# Side-chain swaps in a minibinder for an archaeal RNA 2',3'-cyclic phosphodiesterase

The starting design is a 65-residue minibinder that rests three helices against its target, an archaeal RNA 2',3'-cyclic phosphodiesterase.

Target sequence: MRLFIAIDCSSEKEYFRRLQRSLPPGGVRLADDFHITLKFLGEVMPLKAKKVEEMLRSVKFSPFSFSLSSVGFFPDGKNPRVVWVGVEPKQDIVGLQKRIEGSLRSLFEREKRFEPHVTLARIKGGKSIVMGEVAKAMIEKKMIGVSEFRLVKSTLTPKGPVYEPILSVSAQPG

Starting binder: MSKFDEFRRELERFIRENGLKDSSHLAEIREEADRLNRLQGIYDDLAEIGDDIYDEVLEKYGIRS

The two are predicted to dock like this:
């Protein structure tokens, strides 16, 4: 099964939808799920997935919050493939990511590059799209509280990928 | 260099250096692609881009899925 670990951001779903409406018409595929990926696991066999669940259940962290920041692009603004919203401060998100990495170090290598973000859209292959107006968008500093992270299964369907949370790990009571 | 360019380069290097030339190697190539995606932070919310690059690399090296 194809797995990743994420913070759910659906509490601001309407705001993300509003930002998506400012994207150029055509040539983009809009995200339907709003989250911050903490770690991608890839294709994981059932026995290894059970071990991942066991290790993740032992991860301890305190609740925190973050704000949305500015629009960003992967790989960059000149020839973007992904349009996203940044987050700040990053310290608690990065701290949680490192705890998850530590819990899984016997199963998966540590990521060399971690840039927390919320994907809004991706650019369809072969399209050249000018993102000037989106890059200038003023982002409201919406606050998102984090009291859990999730292990998520990605399943390809005829209508595209479907995301199914299979484990939620709660923060310690504050 | 973008994390997508790094993923492509490293996957191609893996194929070349290990002489992986046909579909009997698909499982090994997928495992390495997943490892590289984890290292570069590419895959889940960027999945279609990662899958497109993977397919492009397999096509370039004549490896059938």
């Amino acid at each position: 099964m194809r797995l990743f670990i994420a913070i759910d951001c659906s509490s601001e779903k309407e705001y993300f939808r509003r930002l998506q409406r400012s994207l150029p018409p055509g040539g983009v595929r809009l995200a339907d799920d709003f989250h911050i990926t903490l770690k991608f696991l890839g294709e994981v066999m059932p026995l290894k997935a059970k071990k991942v669940e066991e290790m993740l259940r032992s991860v301890k962290f305190s609740p925190f919050s973050f704000s949305l920041s500015s629009v960003g692009f992967f790989p960059d603004g000149k020839n973007p493939r992904v349009v996203w919203v940044g987050v700040e401060p990053k310290q608690d998100i990065v701290g949680l990511q490192k705890r998850i990495e530590g819990s899984l170090r016997s199963l998966f290598e540590r990521e060399k590059r971690f840039e927390p973000h919320v994907t809004l859209a991706r650019i369809k292959g072969g399209k050249s799209i000018v993102m000037g107006e989106v890059a200038k968008a003023m982002i409201e500093k919406k606050m998102i509280g984090v009291s859990e992270f999730r292990l998520v299964k990605s399943t390809l369907t005829p209508k595209g990928p479907v995301y199914e949370p299979i484990l939620s790990v709660s923060a310690q009571p504050g | 260099m973008s994390k997508f360019d790094e993923f492509r380069r490293e996957l191609e290097r893996f194929i070349r250096e290990n002489g992986l030339k046909d579909s009997s190697h698909l499982a090994e190539i997928r495992e390495e692609a997943d490892r590289l995606n984890r290292l570069q932070g590419i895959y889940d919310d960027l999945a279609e881009i990662g899958d497109d690059i993977y397919d492009e690399v397999l096509e370039k090296y004549g490896i059938r899925s």

In helix 1, the binder's F4 lies against target F74 and P75. In helix 2, R35 pairs with target E109, while the backbone of L39 hydrogen-bonds to target K112 and R113. Y43, in the following loop, rests on target F40. Helix 3 brings L46 to target F74 and V82, and acidic side chains to target R2, R29 and R122.

Every structure and outcome here is computed, so even plausible effects on binding remain unmeasured predictions.

Each variant is compared with its parent, the best design so far. Residues belong to the binder unless marked as the target's.

## L39V+L46Y

Would ordering L39V+L46Y give me a better binder?

Prediction: no, a worse one. In the parent, L39 makes backbone hydrogen bonds and L46 packs on target F74 and V82. The variant cannot be placed reliably. Valine may strain helix 2, or tyrosine may crowd the hydrophobic patch.

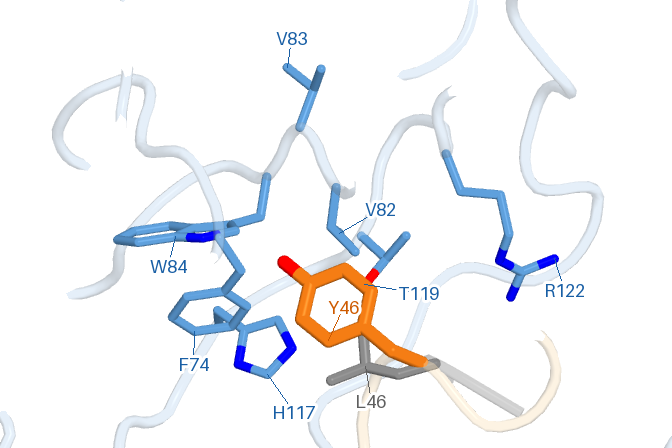
L46Y laid onto the parent's pose near target F74 and V82, with the old side chain gray, the new one orange and target residues blue. In every panel, a dashed line is a polar contact in that particular model; the text follows the consensus of the predictions, so the two can differ.

## K3N+D22S+Q40Y+L46M

Should I expect K3N+D22S+Q40Y+L46M to leave binding intact, or change it?

Prediction: change it, for the better. N3 still touches target R113, without lysine's like charge. Y40 leans on target K112, where Q40 only grazed target R113. M46 keeps target F74 but leaves V82, and position 22 makes no lasting contact either way. No single swap can take the credit, and all four carry forward.

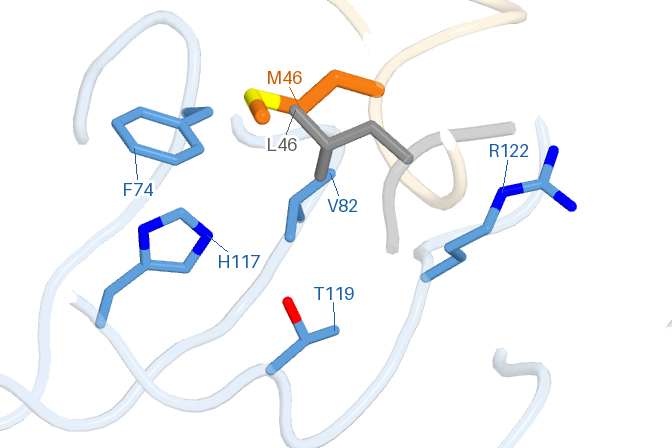
L46M with target F74 and V82.

## F4L+G41R

Would replacing the parent with F4L+G41R improve our hit?

Prediction: no, a large setback. No dependable pose emerges. Leucine removes the ring that lies on target F74 and P75, while arginine may crowd a loop where glycine just brushes target E111.

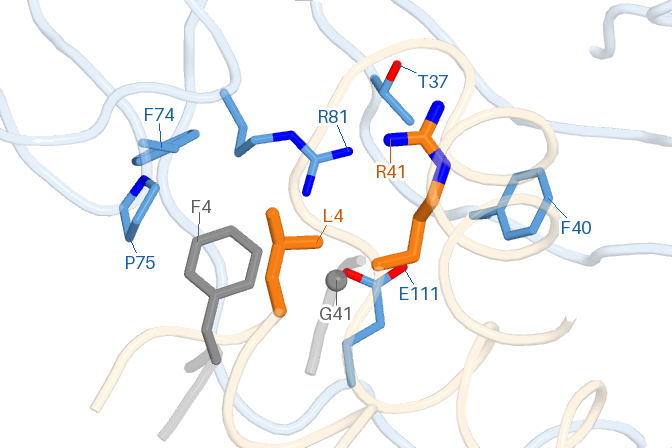
G41R and F4L with target F40, F74, P75 and E111.

## F4W+M46L

My budget covers only variants that improve binding. Does F4W+M46L qualify?

Prediction: it doesn't; binding goes down. W4 keeps target F74 and P75 and adds R81 and V82, while L46 trades target F74 for V82. The binder shifts, I49 loses target F74, and R8 approaches target R81. That meeting of positive charges may offset the larger ring's reach.

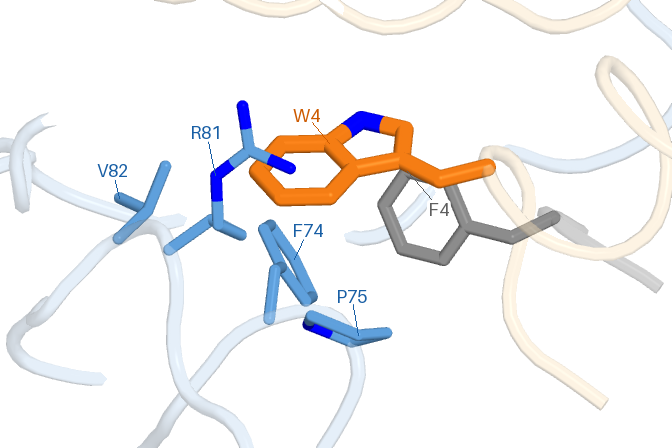
F4W with target F74, P75, R81 and V82.

## R35Y+R38F+Y43S+M46F

Is binding enhanced by R35Y+R38F+Y43S+M46F?

Prediction: no, greatly diminished. The swaps remove R35's salt bridge to target E109, the lightly engaged R38, Y43's ring on target T37 and F40, and the flexible M46 on target F74. Without a trustworthy pose, the blame cannot be divided.

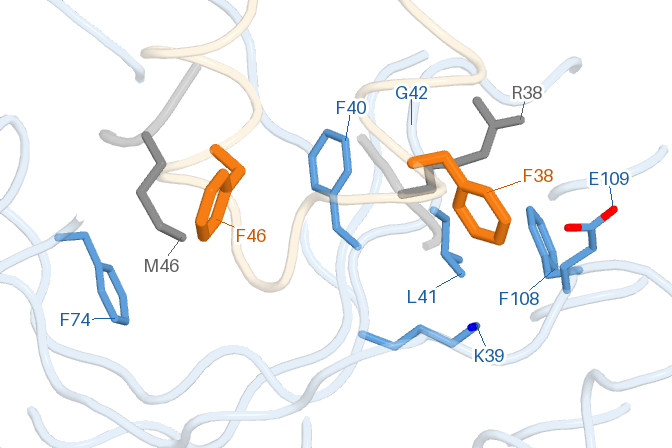
R38F and M46F with target F40, L41, F74 and F108.

## F4I+E6K+Y43F+D45V

Would F4I+E6K+Y43F+D45V be a better binder to order?

Prediction: no, a far worse one. Its placement is uncertain. K6 puts a positive charge where E6 paired with target R113, and V45 removes an acid beside target T119 and R122. Position 4 also loses its ring, and position 43 its hydroxyl. Any of these could contribute.

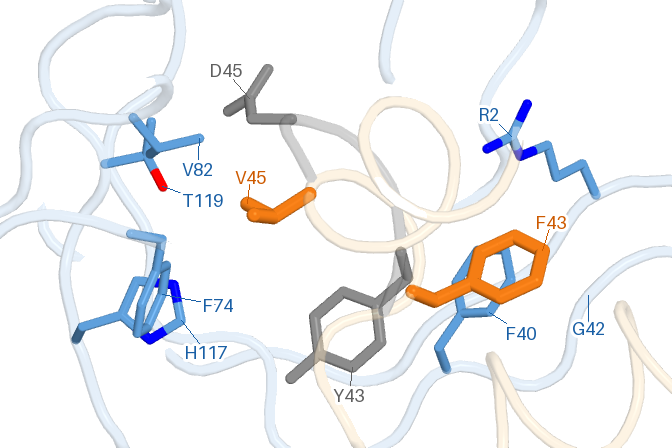
D45V and Y43F laid onto the parent's pose near target F40, H117 and T119.

## F4L+Y43L

Should I expect F4L+Y43L to preserve binding, or change it?

Prediction: change it, much for the worse. Leucines replace the rings on target F74 and P75 and on target T37 and F40, and no convincing pose results. F4L recurs in this failure, which casts suspicion on it without isolating it.

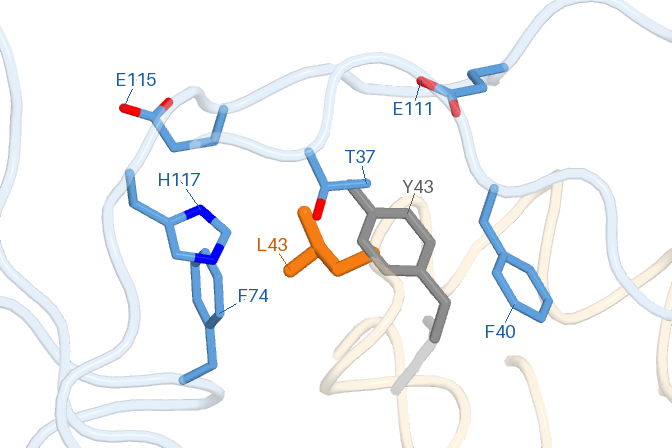
Y43L with target T37 and F40.

## E6T+D45R

Would moving to E6T+D45R improve our hit?

Prediction: no, a major setback. The variant finds no reliable position. Threonine cannot keep E6's salt bridge to target R113, and a long, positive R45 probably suits the space beside target T119 and R122 poorly.

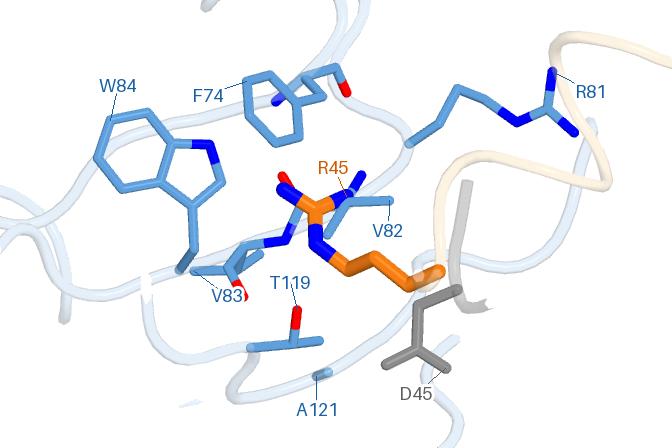
D45R laid onto the parent's pose near target R81, V82 and T119.

## R35Q

If I can pay only for improved binding, does R35Q qualify?

Prediction: it doesn't; binding falls. R35 packs and pairs with target E109, whereas the shorter, neutral glutamine holds no steady contact. The salt bridges from D44 to target R2 and E48 to target R122 also vanish, suggesting that R35 helps seat the whole binder.

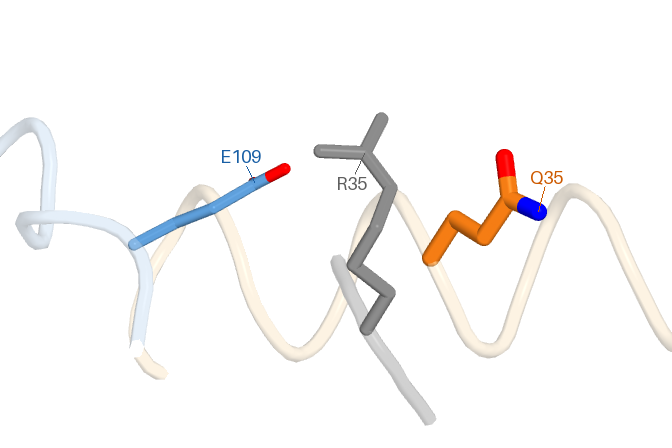
R35Q with target E109.

## L39F+E48N

Does L39F+E48N enhance binding?

Prediction: no, it diminishes it. F39 keeps the backbone bond to target K112 but moves its packing from target E109 to E111 and K112. N48 only skims target R81 and R122, where E48 formed salt bridges, and D44 loses target R2. Lost charge pairing is a plausible cause.

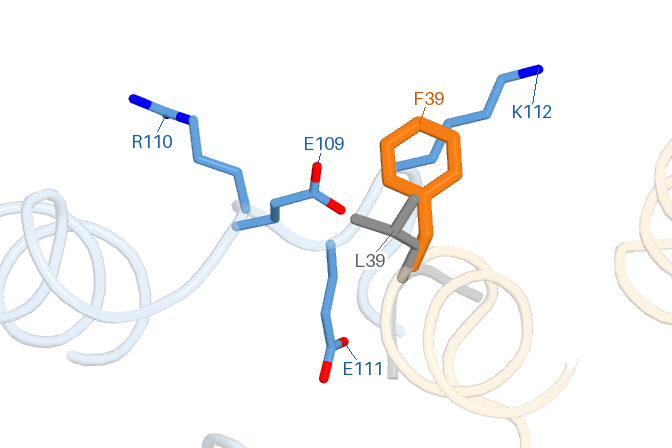
L39F with target E109, E111 and K112.

## Y43S

Would ordering Y43S get me a better binder?

Prediction: yes, a far better one. Serine gives up tyrosine's packing on target T37 but still touches target F40. Elsewhere, N3 gains a hydrogen bond to target R113's backbone, R38 settles on target L41, and L39 on target K112. Removing the ring apparently lets the binder sit more snugly, a benefit hidden when three other swaps accompanied it. This variant becomes the parent.

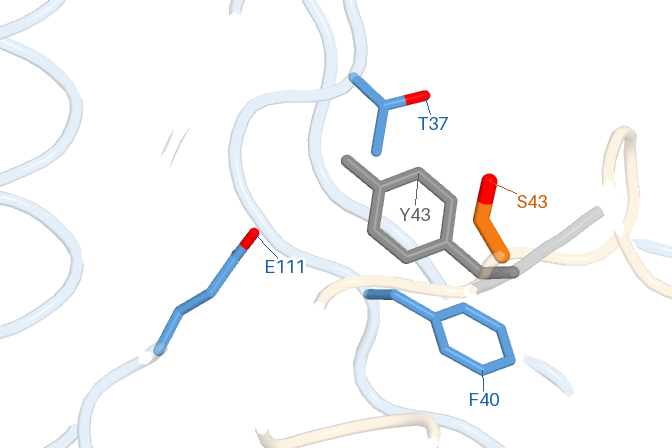
Y43S with target T37 and F40.

## N3E

Should I expect N3E to leave binding as it is, or change it?

Prediction: change it, sharply for the worse. N3 hydrogen-bonds to both the backbone and side chain of target R113, and glutamate exchanges these bonds for a salt bridge. The binder shifts, losing contacts from M1, L39 and S43. Asparagine's geometry seems to matter more here than an opposite charge.

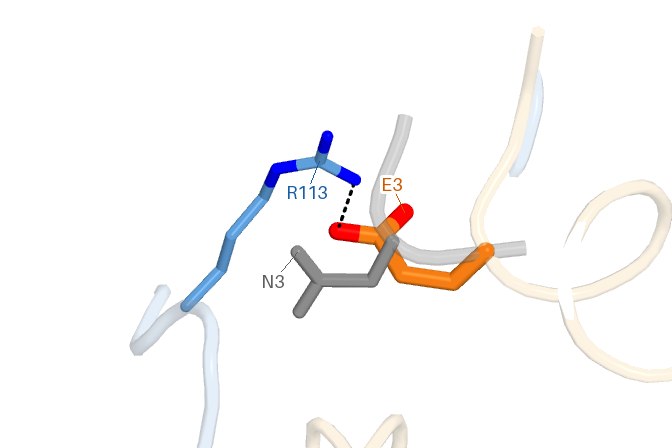
N3E with target R113.

## N37S+S43G+D45E+I49F

Would adopting N37S+S43G+D45E+I49F improve our hit?

Prediction: no, a large setback. Position 37 stays marginal, and G43 trades target F40 for a backbone bond to target R2. The longer E45 loses D45's hydrogen bond to target T119, and F49 keeps target R81 but loses F74. D44 also leaves target R2 and S154. Helix 3 may fit poorly with these larger residues.

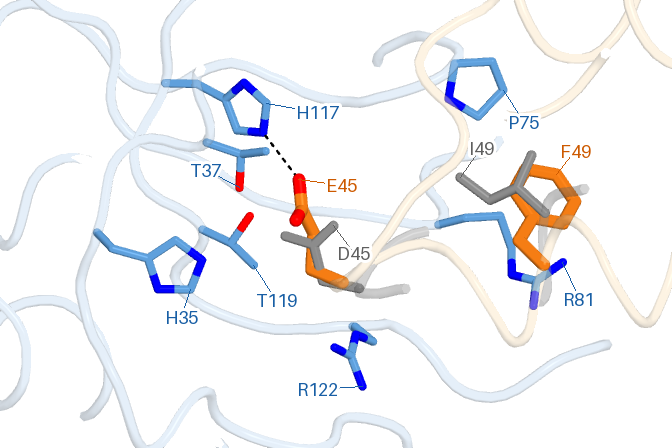
D45E and I49F with target R81, T119 and R122.

## I49L

With funds only for better binders, does I49L qualify?

Prediction: it doesn't; binding drops steeply. Isoleucine reaches target F74 and R81, while leucine keeps only R81. E48 also switches from target R81 to R29. Since the two side chains are isomers, branching close to the backbone is probably what suits this spot.

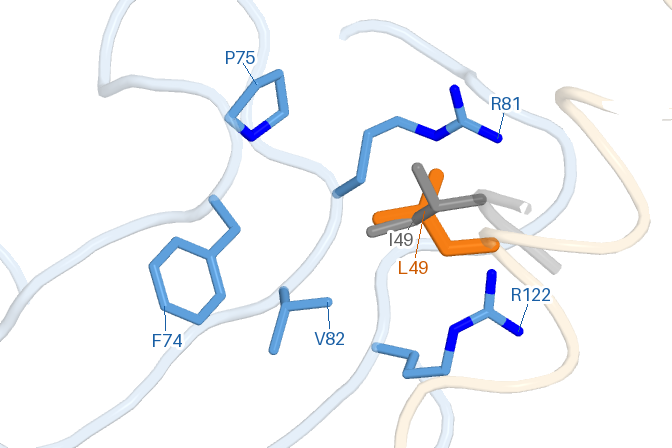
I49L with target F74 and R81.

## F4V+R35K+L39I+D44A

Is binding enhanced by F4V+R35K+L39I+D44A?

Prediction: no, much diminished. V4 loses target F74, K35 touches target E109 without a salt bridge, and I39 loses its packing on target K112. A44 gains a backbone bond to target T37 but cannot keep aspartate's links to target R2 and S154. The binder shifts, with too many losses to single one out.

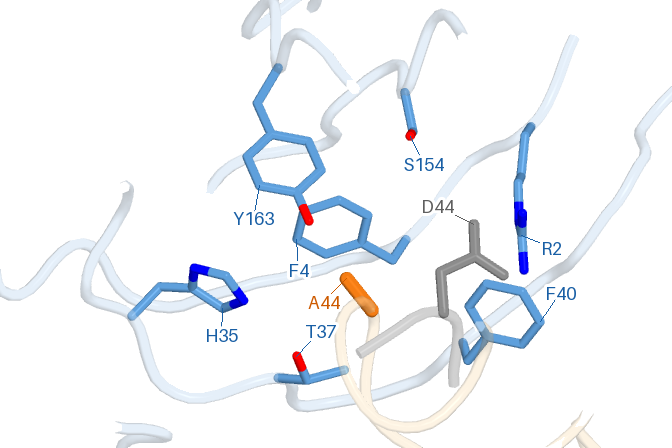
D44A with target R2, T37 and S154.

## N37T+S43D

Would an order for N37T+S43D give me a better binder?

Prediction: yes, a better one. Position 37 only grazes target F40, before and after. D43 keeps serine's contact with target F40 and adds a hydrogen bond to target T37, while D44 now packs on target R2. The new bond is a plausible reason, though neither swap is tested alone. Both carry forward.

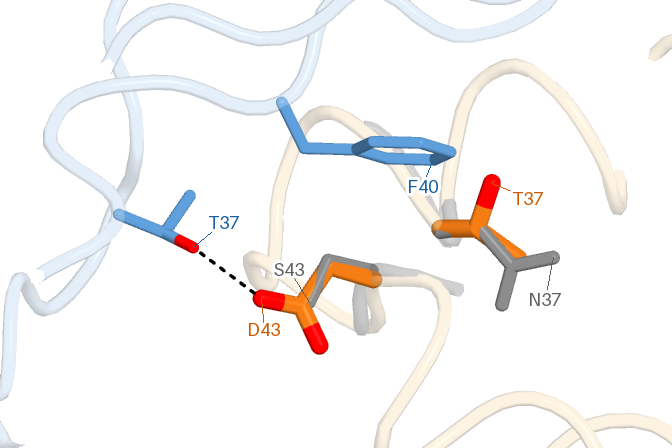
S43D and N37T with target T37 and F40.

## R38Q+E48M

Should I expect R38Q+E48M to keep binding intact, or change it?

Prediction: change it, much for the worse. The shorter Q38 keeps target L41 but loses F108. M48 lies against target R81 and R122 but cannot make E48's salt bridges to target R29 and R122. Hydrophobic contact seems a poor substitute among these arginines.

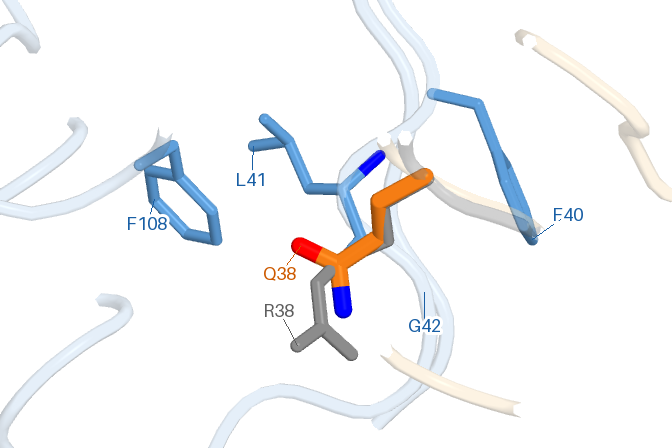
R38Q with target L41 and F108.

## The best design and what the target wants

The best design is the N37T+S43D variant, which differs from the start by K3N+D22S+N37T+Q40Y+Y43D+L46M. It has a confidently modelled interface and is predicted to bind far better than the starting design.

Final binder: MSNFDEFRRELERFIRENGLKSSSHLAEIREEADRLTRLYGIDDDMAEIGDDIYDEVLEKYGIRS

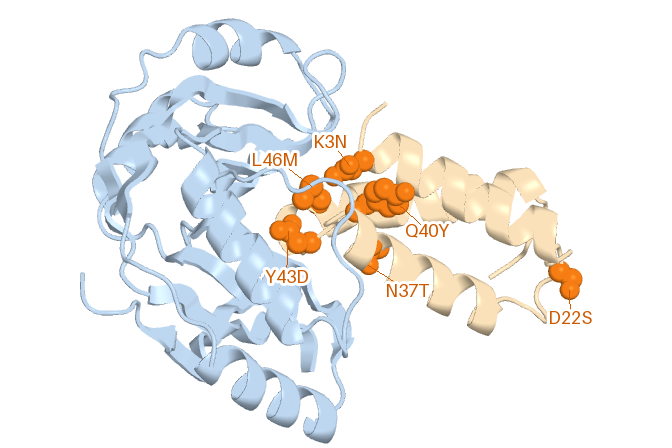
The final complex, with the target pale blue, the binder pale orange and side chains that differ from the start as orange spheres.

The predictions favor F4, M46 and I49 as hydrophobic partners for target F74, with the clearest evidence for isoleucine at 49. They favor acids along helix 3: D44 for target R2 and S154, D45 for target T119, E48 for target R29 and R122, and D52 for target R81.

Elsewhere, they favor asparagine at 3 to hydrogen-bond with target R113, arginine at 35 to pair with target E109, and a small polar residue at 43 beside target T37 and F40. R38's long side chain reaches target L41 and F108, while L39 and Y40 pack on target K112, though these three are never varied alone.

Single swaps argue against glutamate at 3, glutamine at 35, tyrosine at 43 and leucine at 49. Combined swaps argue more tentatively against replacing F4, putting a ring at 46, or removing the acids of helix 3.